Engineer: The target is a Desulfacinum PqqD family protein of the HPr-rel-A system, or one domain of it: MKREDGRWRANKSWVHPYEWDQTVLYHELSGDLHILSPIAEAVWRRLEEGPAATAELVNRVRGELDLQWTADLEEQVVALFQEMDASGLIERTFP

The starting nanobody is: QVQLQESGGGLVQPGGSLRLSCAASGTSVGDFFMGWYRQAPGKERELVASILSDGDTYYAESVEGRFTISRDNVKNTLYLQMNSLKPEDTAMYYCRDTWRNSWGQGTQVTVSS

Here is the predicted structure of the unmutated complex.
């Protein structure tokens, strides 16, 4: 199937994870610390395995966390991807 | 610039059917999150159905089994097939690209009792 929504990857060059009670990401260039929600943690862990399409990440989150897909969840997931991208934690690999 | 234009609304008797269309430009209906919302007079806008980039679908409980969301990536068009329509389905129906927070202008569906 040649219709793609682009792929995401973790920005491992500058982002360093720490596995405490929660996963915390340290961004070396900004100096920011990011405490990951369960949804963000699931996204990050899948991306540590390699790049993934948006749909693949959504399906991983739904499966791991046993979440019902609602308007609230859809908006939370979209906002999360946009926030992680803007913070330099993840990036699109598809120009 | 994302543009979404709905069509296919109208007046229908209870038990009837309608098919809504949403022609998209500036975005792909197969890309991220596309969906149908509706707003009845005096009520809040609610999610009716959504389709994810991989084709998985979600439906509000009130329409489950009666409505079907689909898309045609070649025509770049999102669809909502509405069967067994009830007066409670009367509303303005909107197409939305959730990723870009873009809305169409809406198409009216009126189910007369």
């Amino acid at each position: 199937m040649k219709r793609e929504d682009g792929r995401w990857r973790a920005n491992k060059s500058w982002v360093h994870p720490y596995e405490w009670d929660q996963t915390v990401l340290y961004h070396e260039l900004s100096g920011d610390l990011h405490i990951l929600s369960p949804i963000a943690e699931a996204v990050w862990r899948r991306l540590e395995e390699g790049p993934a399409a948006t749909a693949e990440l959504v399906n991983r989150v739904r499966g791991e966390l046993d979440l019902q897909w609602t308007a609230d969840l859809e908006e939370q997931v979209v906002a999360l991807f946009q926030e992680m991208d803007a913070s330099g934690l993840i990036e699109r690999t598809f120009p | 610039q994302v543009q979404l234009q709905e069509s296919g609304g109208g007046l229908v008797q209870p038990g009837g059917s309608l098919r809504l269309s949403c022609a998209a430009s500036g975005t792909s209906v197969g890309d991220f999150f596309m969906g149908w919302y509706r707003q009845a007079p005096g009520k809040e806008r609610e999610l009716v159905a959504s389709i994810l980039s991989d084709g998985d679908t979600y439906y509000a409980e009130s329409v489950e089994g009666r409505f079907t969301i689909s898309r045609d990536n070649v025509k770049n068009t999102l669809y909502l097939q509405m069967n067994s329509l009830k007066p409670e389905d009367t509303a303005m129906y909107y197409c939305r690209d959730t990723w870009r927070n873009s809305w169409g202008q809406g198409t009216q569906v009126t189910v007369s009792s």

Where does it sit?

Analyst: On a mostly helical face, with target Trp8, Val58, Trp69, Val78 and Phe81 alongside acidic Glu74 and Glu75. Numbering is sequential along each chain, not by antibody convention. Every structure and binding effect here is computed rather than measured.

Engineer: Call the best design so far the reference. How do the binder substitutions Ser50 to Asn and Arg96 to Phe alter the interaction?

Analyst: It is predicted to diminish, and no reliable pose emerges. In CDR2, Ser50 hydrogen-bonds to target Trp69; in CDR3, Arg96 forms a salt bridge with target Glu75. Phenylalanine cannot replace that charge, though either substitution could be responsible.

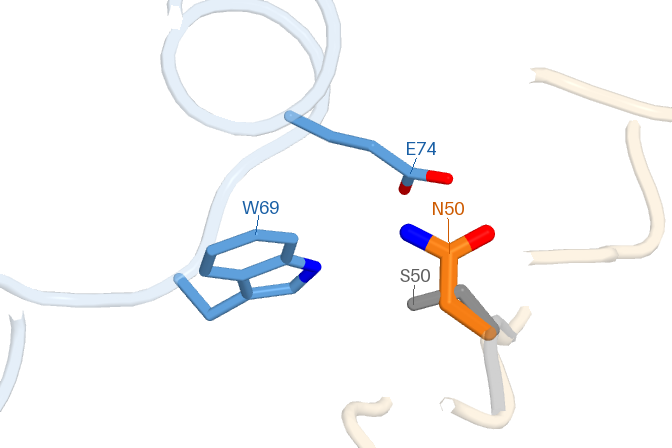
Ser50 to Asn, overlaid on the earlier pose by target Trp69 and Glu74, with the old side chain gray, the new orange and the target blue. Here and below, any dashes link polar atoms that lie close in one sampled model; only those that persist from model to model count as bonds in the text.

Engineer: How does the variant with Asp54 to Glu and Arg100 to Asp rank?

Analyst: Above the reference in prediction, so it takes over. The longer Glu54 keeps contact with target Ala55, hydrogen-bonds to its backbone and reaches target Ala53. Binder Phe32 gains target Trp8. Position 100 makes no lasting contact either way, but may share the credit.

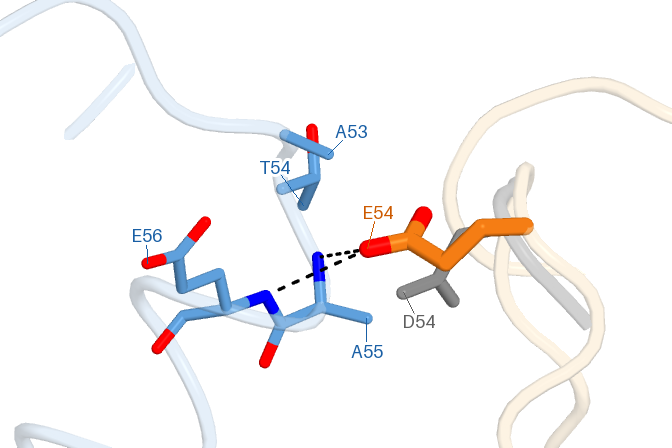
Asp54 to Glu in the new pose, by target Ala53 and Ala55.

Engineer: Do Phe33 to Tyr and Ser53 to Asn sacrifice binding strength?

Analyst: Yes, predicted strength falls sharply and the pose becomes uncertain. Phe33, in CDR1, nestles among target Thr54, Val58, Trp69, Glu74, Val78 and Phe81, a largely nonpolar patch that may not accommodate a hydroxyl. Ser53 only grazes target Thr54.

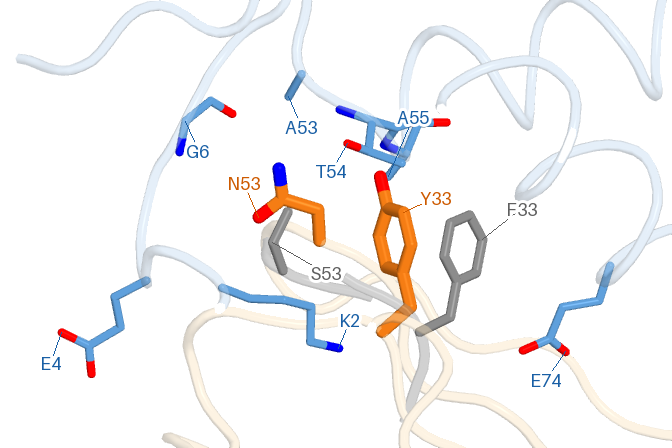
Phe33 to Tyr and Ser53 to Asn, overlaid on the earlier pose near target Thr54 and Glu74.

Engineer: Which direction does binding move with Phe32 to Tyr and Ser53 to Gly?

Analyst: Upward, in prediction, and both carry forward. The contacts don't explain it: position 32 loses its packing on target Trp8 and Arg92, Gly53 holds nothing steadily, and binder Leu52 leaves target Ala55.

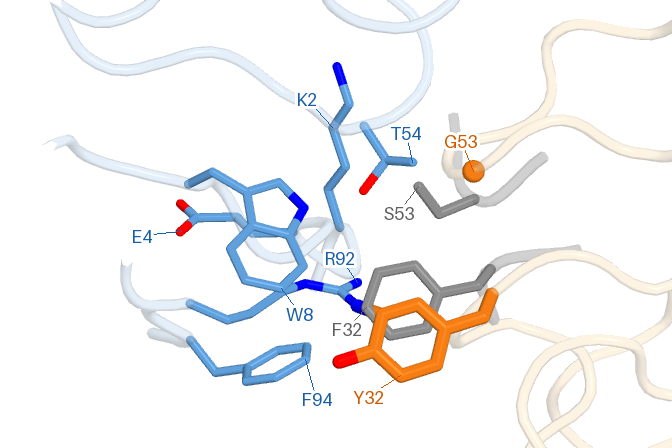
Phe32 to Tyr and Ser53 to Gly near target Trp8, Thr54 and Arg92.

Engineer: Are Asp56 to Asn and Asp100 to Asn predicted to strengthen or weaken binding?

Analyst: Neither; it stays about the same, as does the reference. Position 56 trades a hydrogen bond with target Asn59 for packing on target Ala55. Binder Tyr58 bonds to that asparagine instead of the target's Trp69 backbone, perhaps compensating. Position 100 stays unengaged.

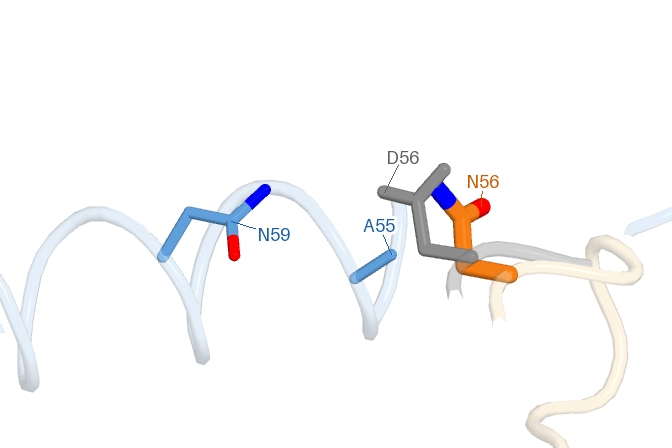
Asp56 to Asn beside target Ala55 and Asn59.

Engineer: What do Gly30 to Ser, Asp31 to Ser and Tyr58 to Trp do to the interaction?

Analyst: They leave it essentially unaltered in the model and are not kept. Position 31 loses its salt bridge with target Arg3, while Ser30 gains contact with target Glu4. Like tyrosine, Trp58 rests on target Trp69 and bonds to its backbone.

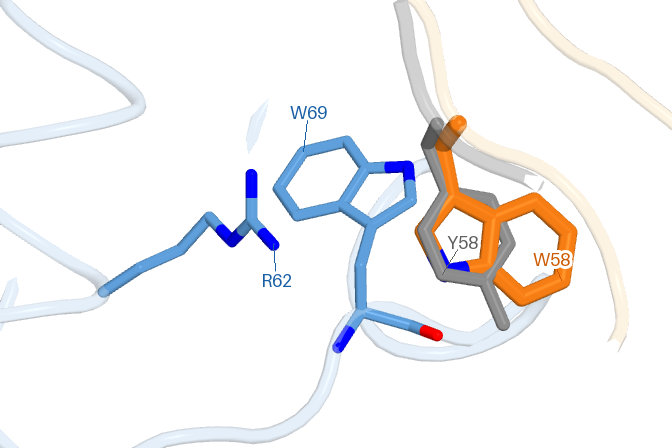
Tyr58 to Trp beside target Arg62 and Trp69.

Engineer: Where do Phe33 to Leu and Gly53 to Glu place the design?

Analyst: Far below the reference in prediction, without a dependable pose. Leucine is hydrophobic but may not fill the space of Phe33's ring, and glutamate adds bulk and charge where there was no side chain.

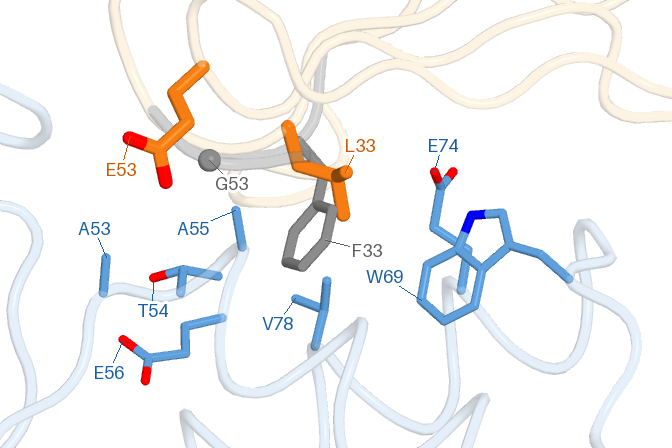
Phe33 to Leu and Gly53 to Glu near target Thr54, Trp69 and Val78.

Engineer: Is strength sacrificed with Ser28 to Thr, Leu52 to Phe and Trp99 to Ile?

Analyst: Yes, predicted strength drops, and the binder docks differently. Trp99 in CDR3 lies against target Trp8, Val78, Phe81 and Gln82, whereas Ile99 meets target Leu33. Position 52 moves from target Trp69 to His16, Tyr26 and Glu28; position 28 stays free. Losing the broad indole plausibly removes an anchor.

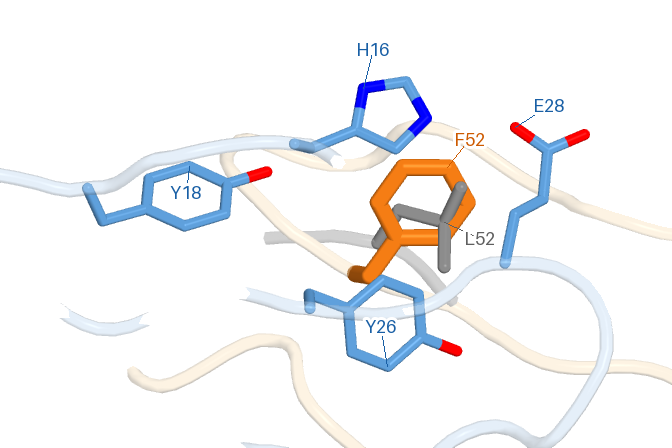
Leu52 to Phe in the new pose, by target His16, Tyr26 and Glu28.

Engineer: Which way does binding go with Tyr32 to Val and Phe33 to Met?

Analyst: Steeply downward in prediction, with no settled pose. Tyr32 has no stable contact to lose, so I suspect flexible methionine is a poor substitute for Phe33's flat ring.

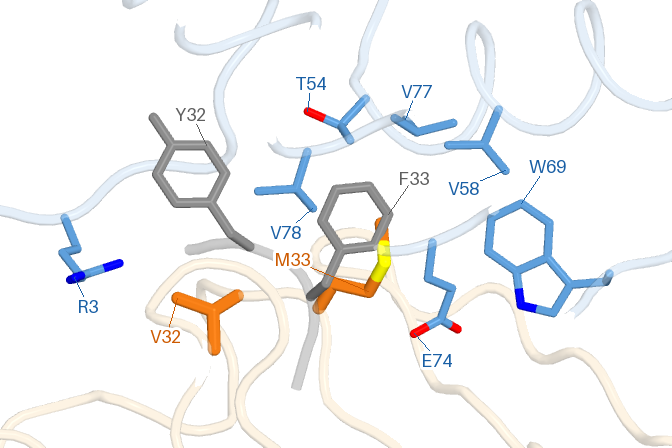
Tyr32 to Val and Phe33 to Met near target Val58, Trp69 and Val78.

Engineer: Should Asp31 to Glu and Thr98 to Gln strengthen or weaken binding?

Analyst: They are predicted to weaken it greatly, leaving the pose unresolved. Glutamate retains the charge that pairs Asp31 with target Arg3. Thr98 hydrogen-bonds to target Glu74 and fits against target Glu75 and Val78, where glutamine may be too long.

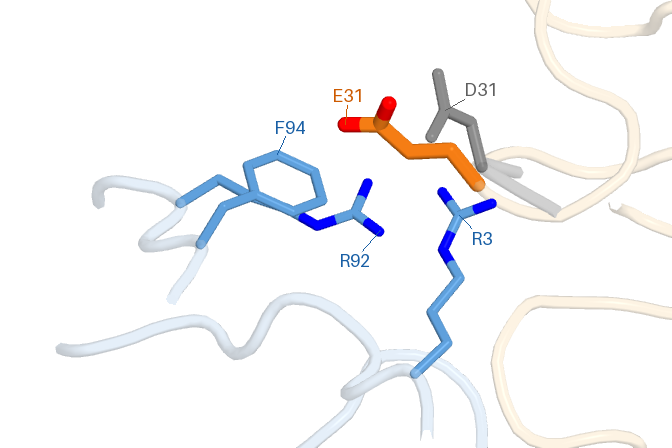
Asp31 to Glu, overlaid on the earlier pose near target Arg3 and Arg92.

Engineer: How do Tyr58 to Arg and Thr98 to Pro affect the interaction?

Analyst: It is greatly diminished in the model, and no trustworthy pose remains. Proline lacks Thr98's hydroxyl and constrains the backbone, while arginine removes the ring resting on target Trp69. Either could matter.

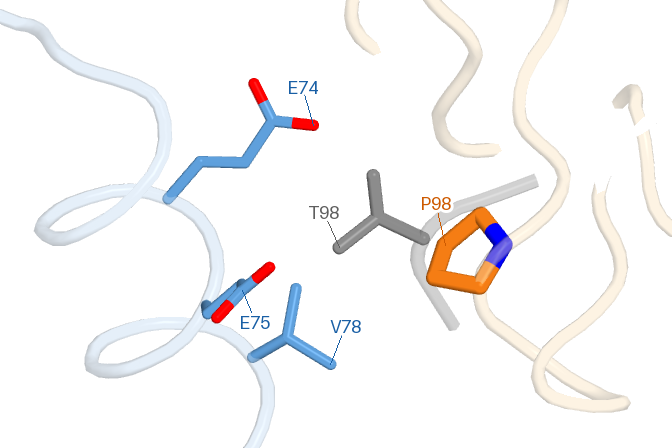
Thr98 to Pro, overlaid on the earlier pose by target Glu74, Glu75 and Val78.

Engineer: How do Glu54 to His and Asp56 to Gln rank?

Analyst: Below the reference, as predicted. Position 54 exchanges a light touch on target Ala55 for packing on target Ala53, and Gln56 still bonds to target Asn59. Binder Leu52 slips from target Trp69 to Ala55, which may account for the cost.

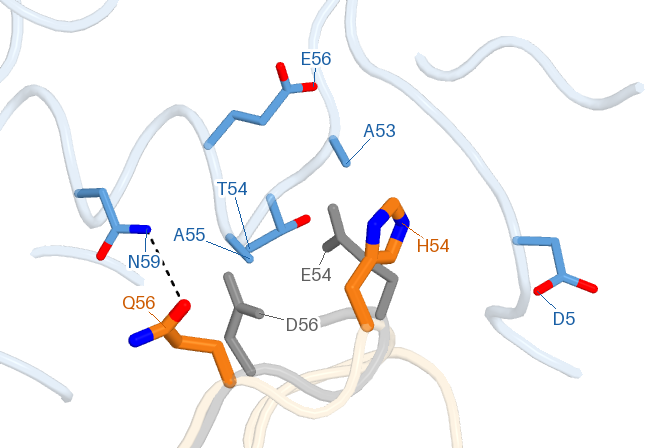
Glu54 to His and Asp56 to Gln near target Ala53, Ala55 and Asn59.

Engineer: Do Leu52 to Tyr and Thr98 to Pro cost strength?

Analyst: Yes, heavily in prediction, and the pose is unreliable. Tyrosine may be too bulky for Leu52's place against target Trp69, but proline again removes the hydroxyl beside target Glu74, confounding the result.

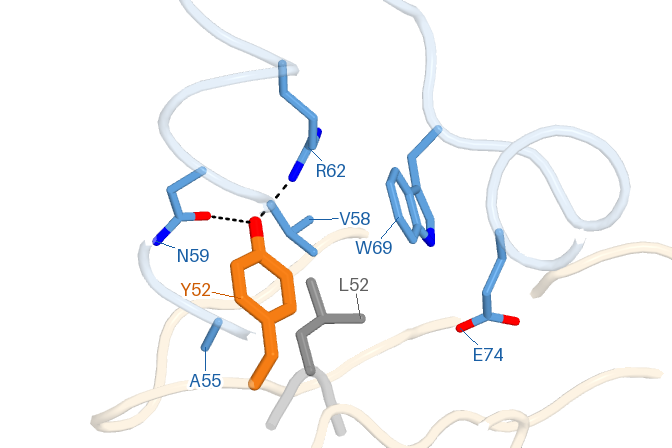
Leu52 to Tyr near target Val58, Arg62 and Trp69.

Engineer: Where does binding head with Phe33 to Glu and Gly53 to Arg?

Analyst: Far downward in prediction, with no credible pose. Glutamate would bring negative charge into Phe33's greasy patch beside target Glu74, and arginine may crowd the CDR2 loop.

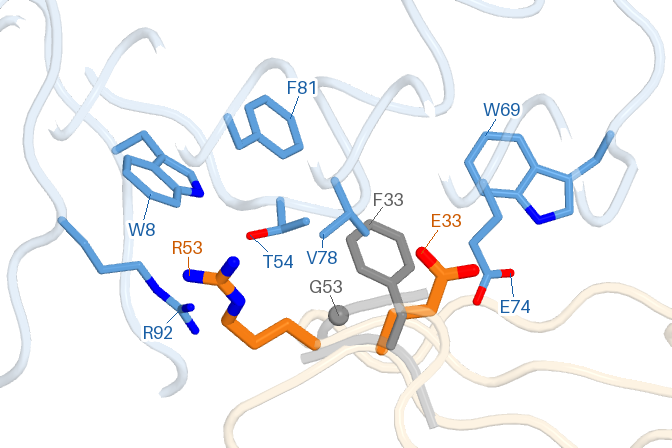
Phe33 to Glu and Gly53 to Arg, overlaid on the earlier pose near target Trp69, Glu74 and Phe81.

Engineer: Are Ile51 to Asn and Tyr58 to Ile expected to strengthen or weaken binding?

Analyst: To strengthen it, giving a new reference. Ile58 forgoes the backbone hydrogen bond but packs against target Trp69 and Arg62, suggesting nonpolar contact suffices. Position 51 stays off the target. In CDR1, Thr27 gains a hydrogen bond to target Arg3, and Ser28 and Asp31 reach target Lys2.

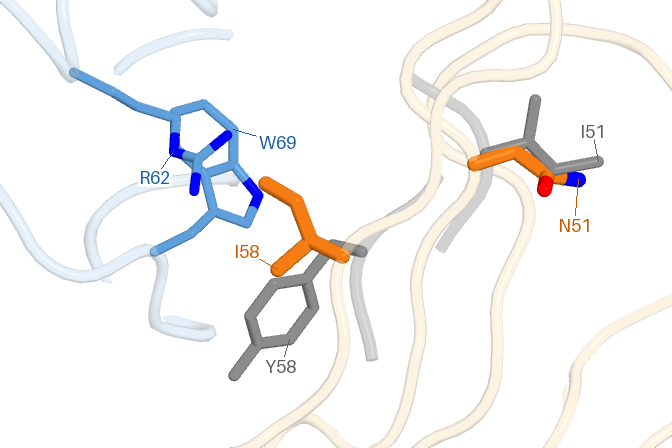
Tyr58 to Ile and Ile51 to Asn, with target Arg62 and Trp69.

Engineer: How do Tyr32 to Trp, Gly53 to Tyr and Asp56 to Glu change the interaction?

Analyst: The predicted interaction is much diminished. Tyr32 by now hydrogen-bonds to target Arg3 and Arg92; tryptophan packs there without those bonds. Tyr53 and Glu56 both lean on target Ala55, and position 56 loses its bond to target Asn59. CDR1 releases target Lys2, although Asp31 gains a salt bridge with target Arg3.

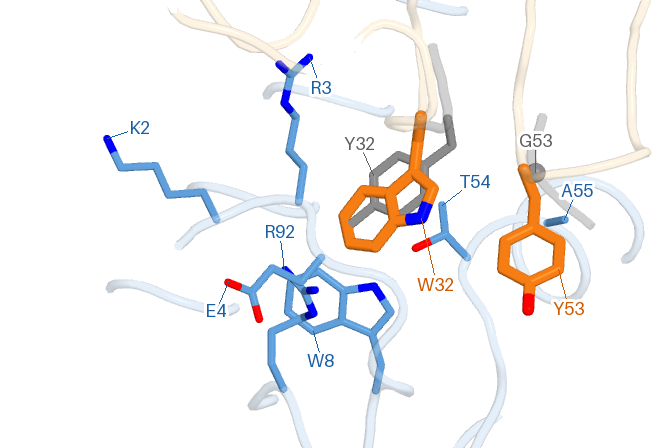
Tyr32 to Trp and Gly53 to Tyr near target Arg3, Ala55 and Arg92.

Engineer: How do Gly53 to Tyr and Arg96 to Lys compare with the reference?

Analyst: Far below it in prediction. Lysine keeps the salt bridge to target Glu75 but not the packing. Tyr53 presses on target Glu4 and Ala55, which glycine merely brushes, and binder framework Leu47 loses target Trp69 and Thr70. The ring may wedge the partners apart.

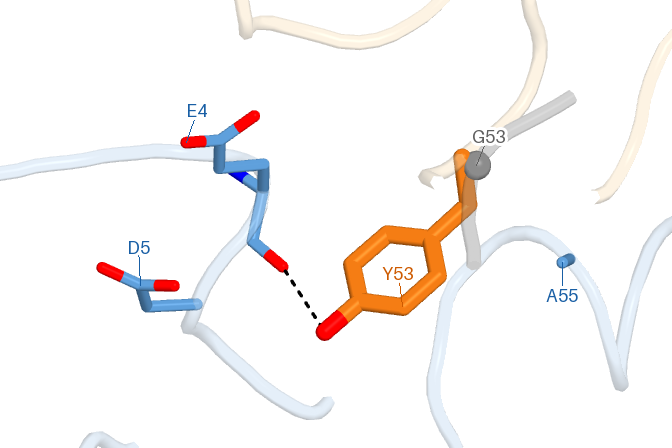
Gly53 to Tyr beside target Glu4 and Ala55.

Engineer: Do Gly55 to Asp, Thr57 to Ile and Asp100 to Asn sacrifice strength?

Analyst: No, predicted strength improves, and all are kept. Positions 55 and 57 stay off the target, and Asn100 just skims target Arg3, so the effect may be indirect. Binder Asp56 swaps target Asn59 for a salt bridge with target Arg62, which Leu52 now contacts in place of Ile58. Binder Glu54 does approach the like-charged target Glu4.

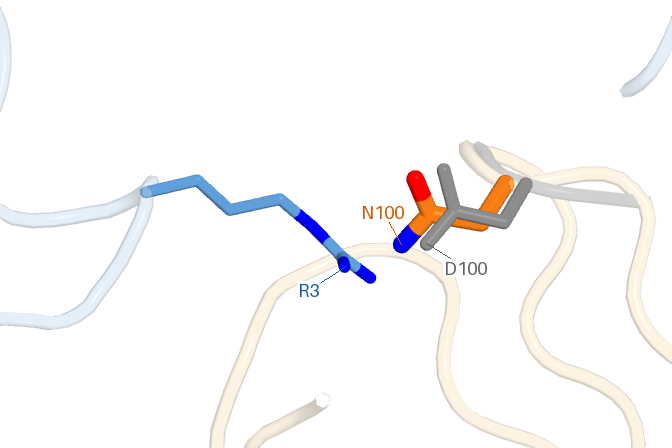
Asp100 to Asn near target Arg3.

Engineer: Which design is best overall?

Analyst: That last variant, predicted to bind far better than the start, with a confidently modelled interface: QVQLQESGGGLVQPGGSLRLSCAASGTSVGDYFMGWYRQAPGKERELVASNLGEDDIIYAESVEGRFTISRDNVKNTLYLQMNSLKPEDTAMYYCRDTWNNSWGQGTQVTVSS

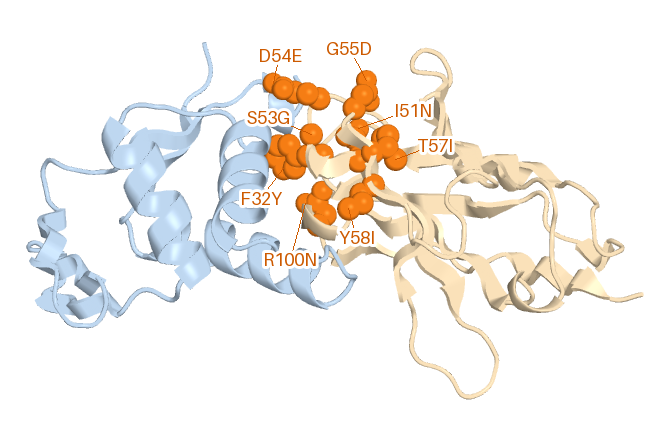
The final complex, target pale blue and binder pale orange, with side chains changed from the start as orange spheres.

Engineer: What does this target want from a binder?

Analyst: The predictions favor an aromatic core: binder Phe33 against target Val58, Trp69 and Val78, and binder Trp99 against target Trp8 and Phe81. Binder Leu52 and Ile58 add aliphatic packing on target Trp69. Around these, binder Thr98 offers target Glu74 a compact hydrogen-bonding group, Arg96 pairs with target Glu75, Asp56 with target Arg62, and Tyr32 bonds to target Arg3 and Arg92.

They disfavor replacing binder Phe33, Arg96, Thr98 or Trp99, enlarging position 53, or putting a ring at 52. Every substitution comes with at least one other, so these preferences remain inferences.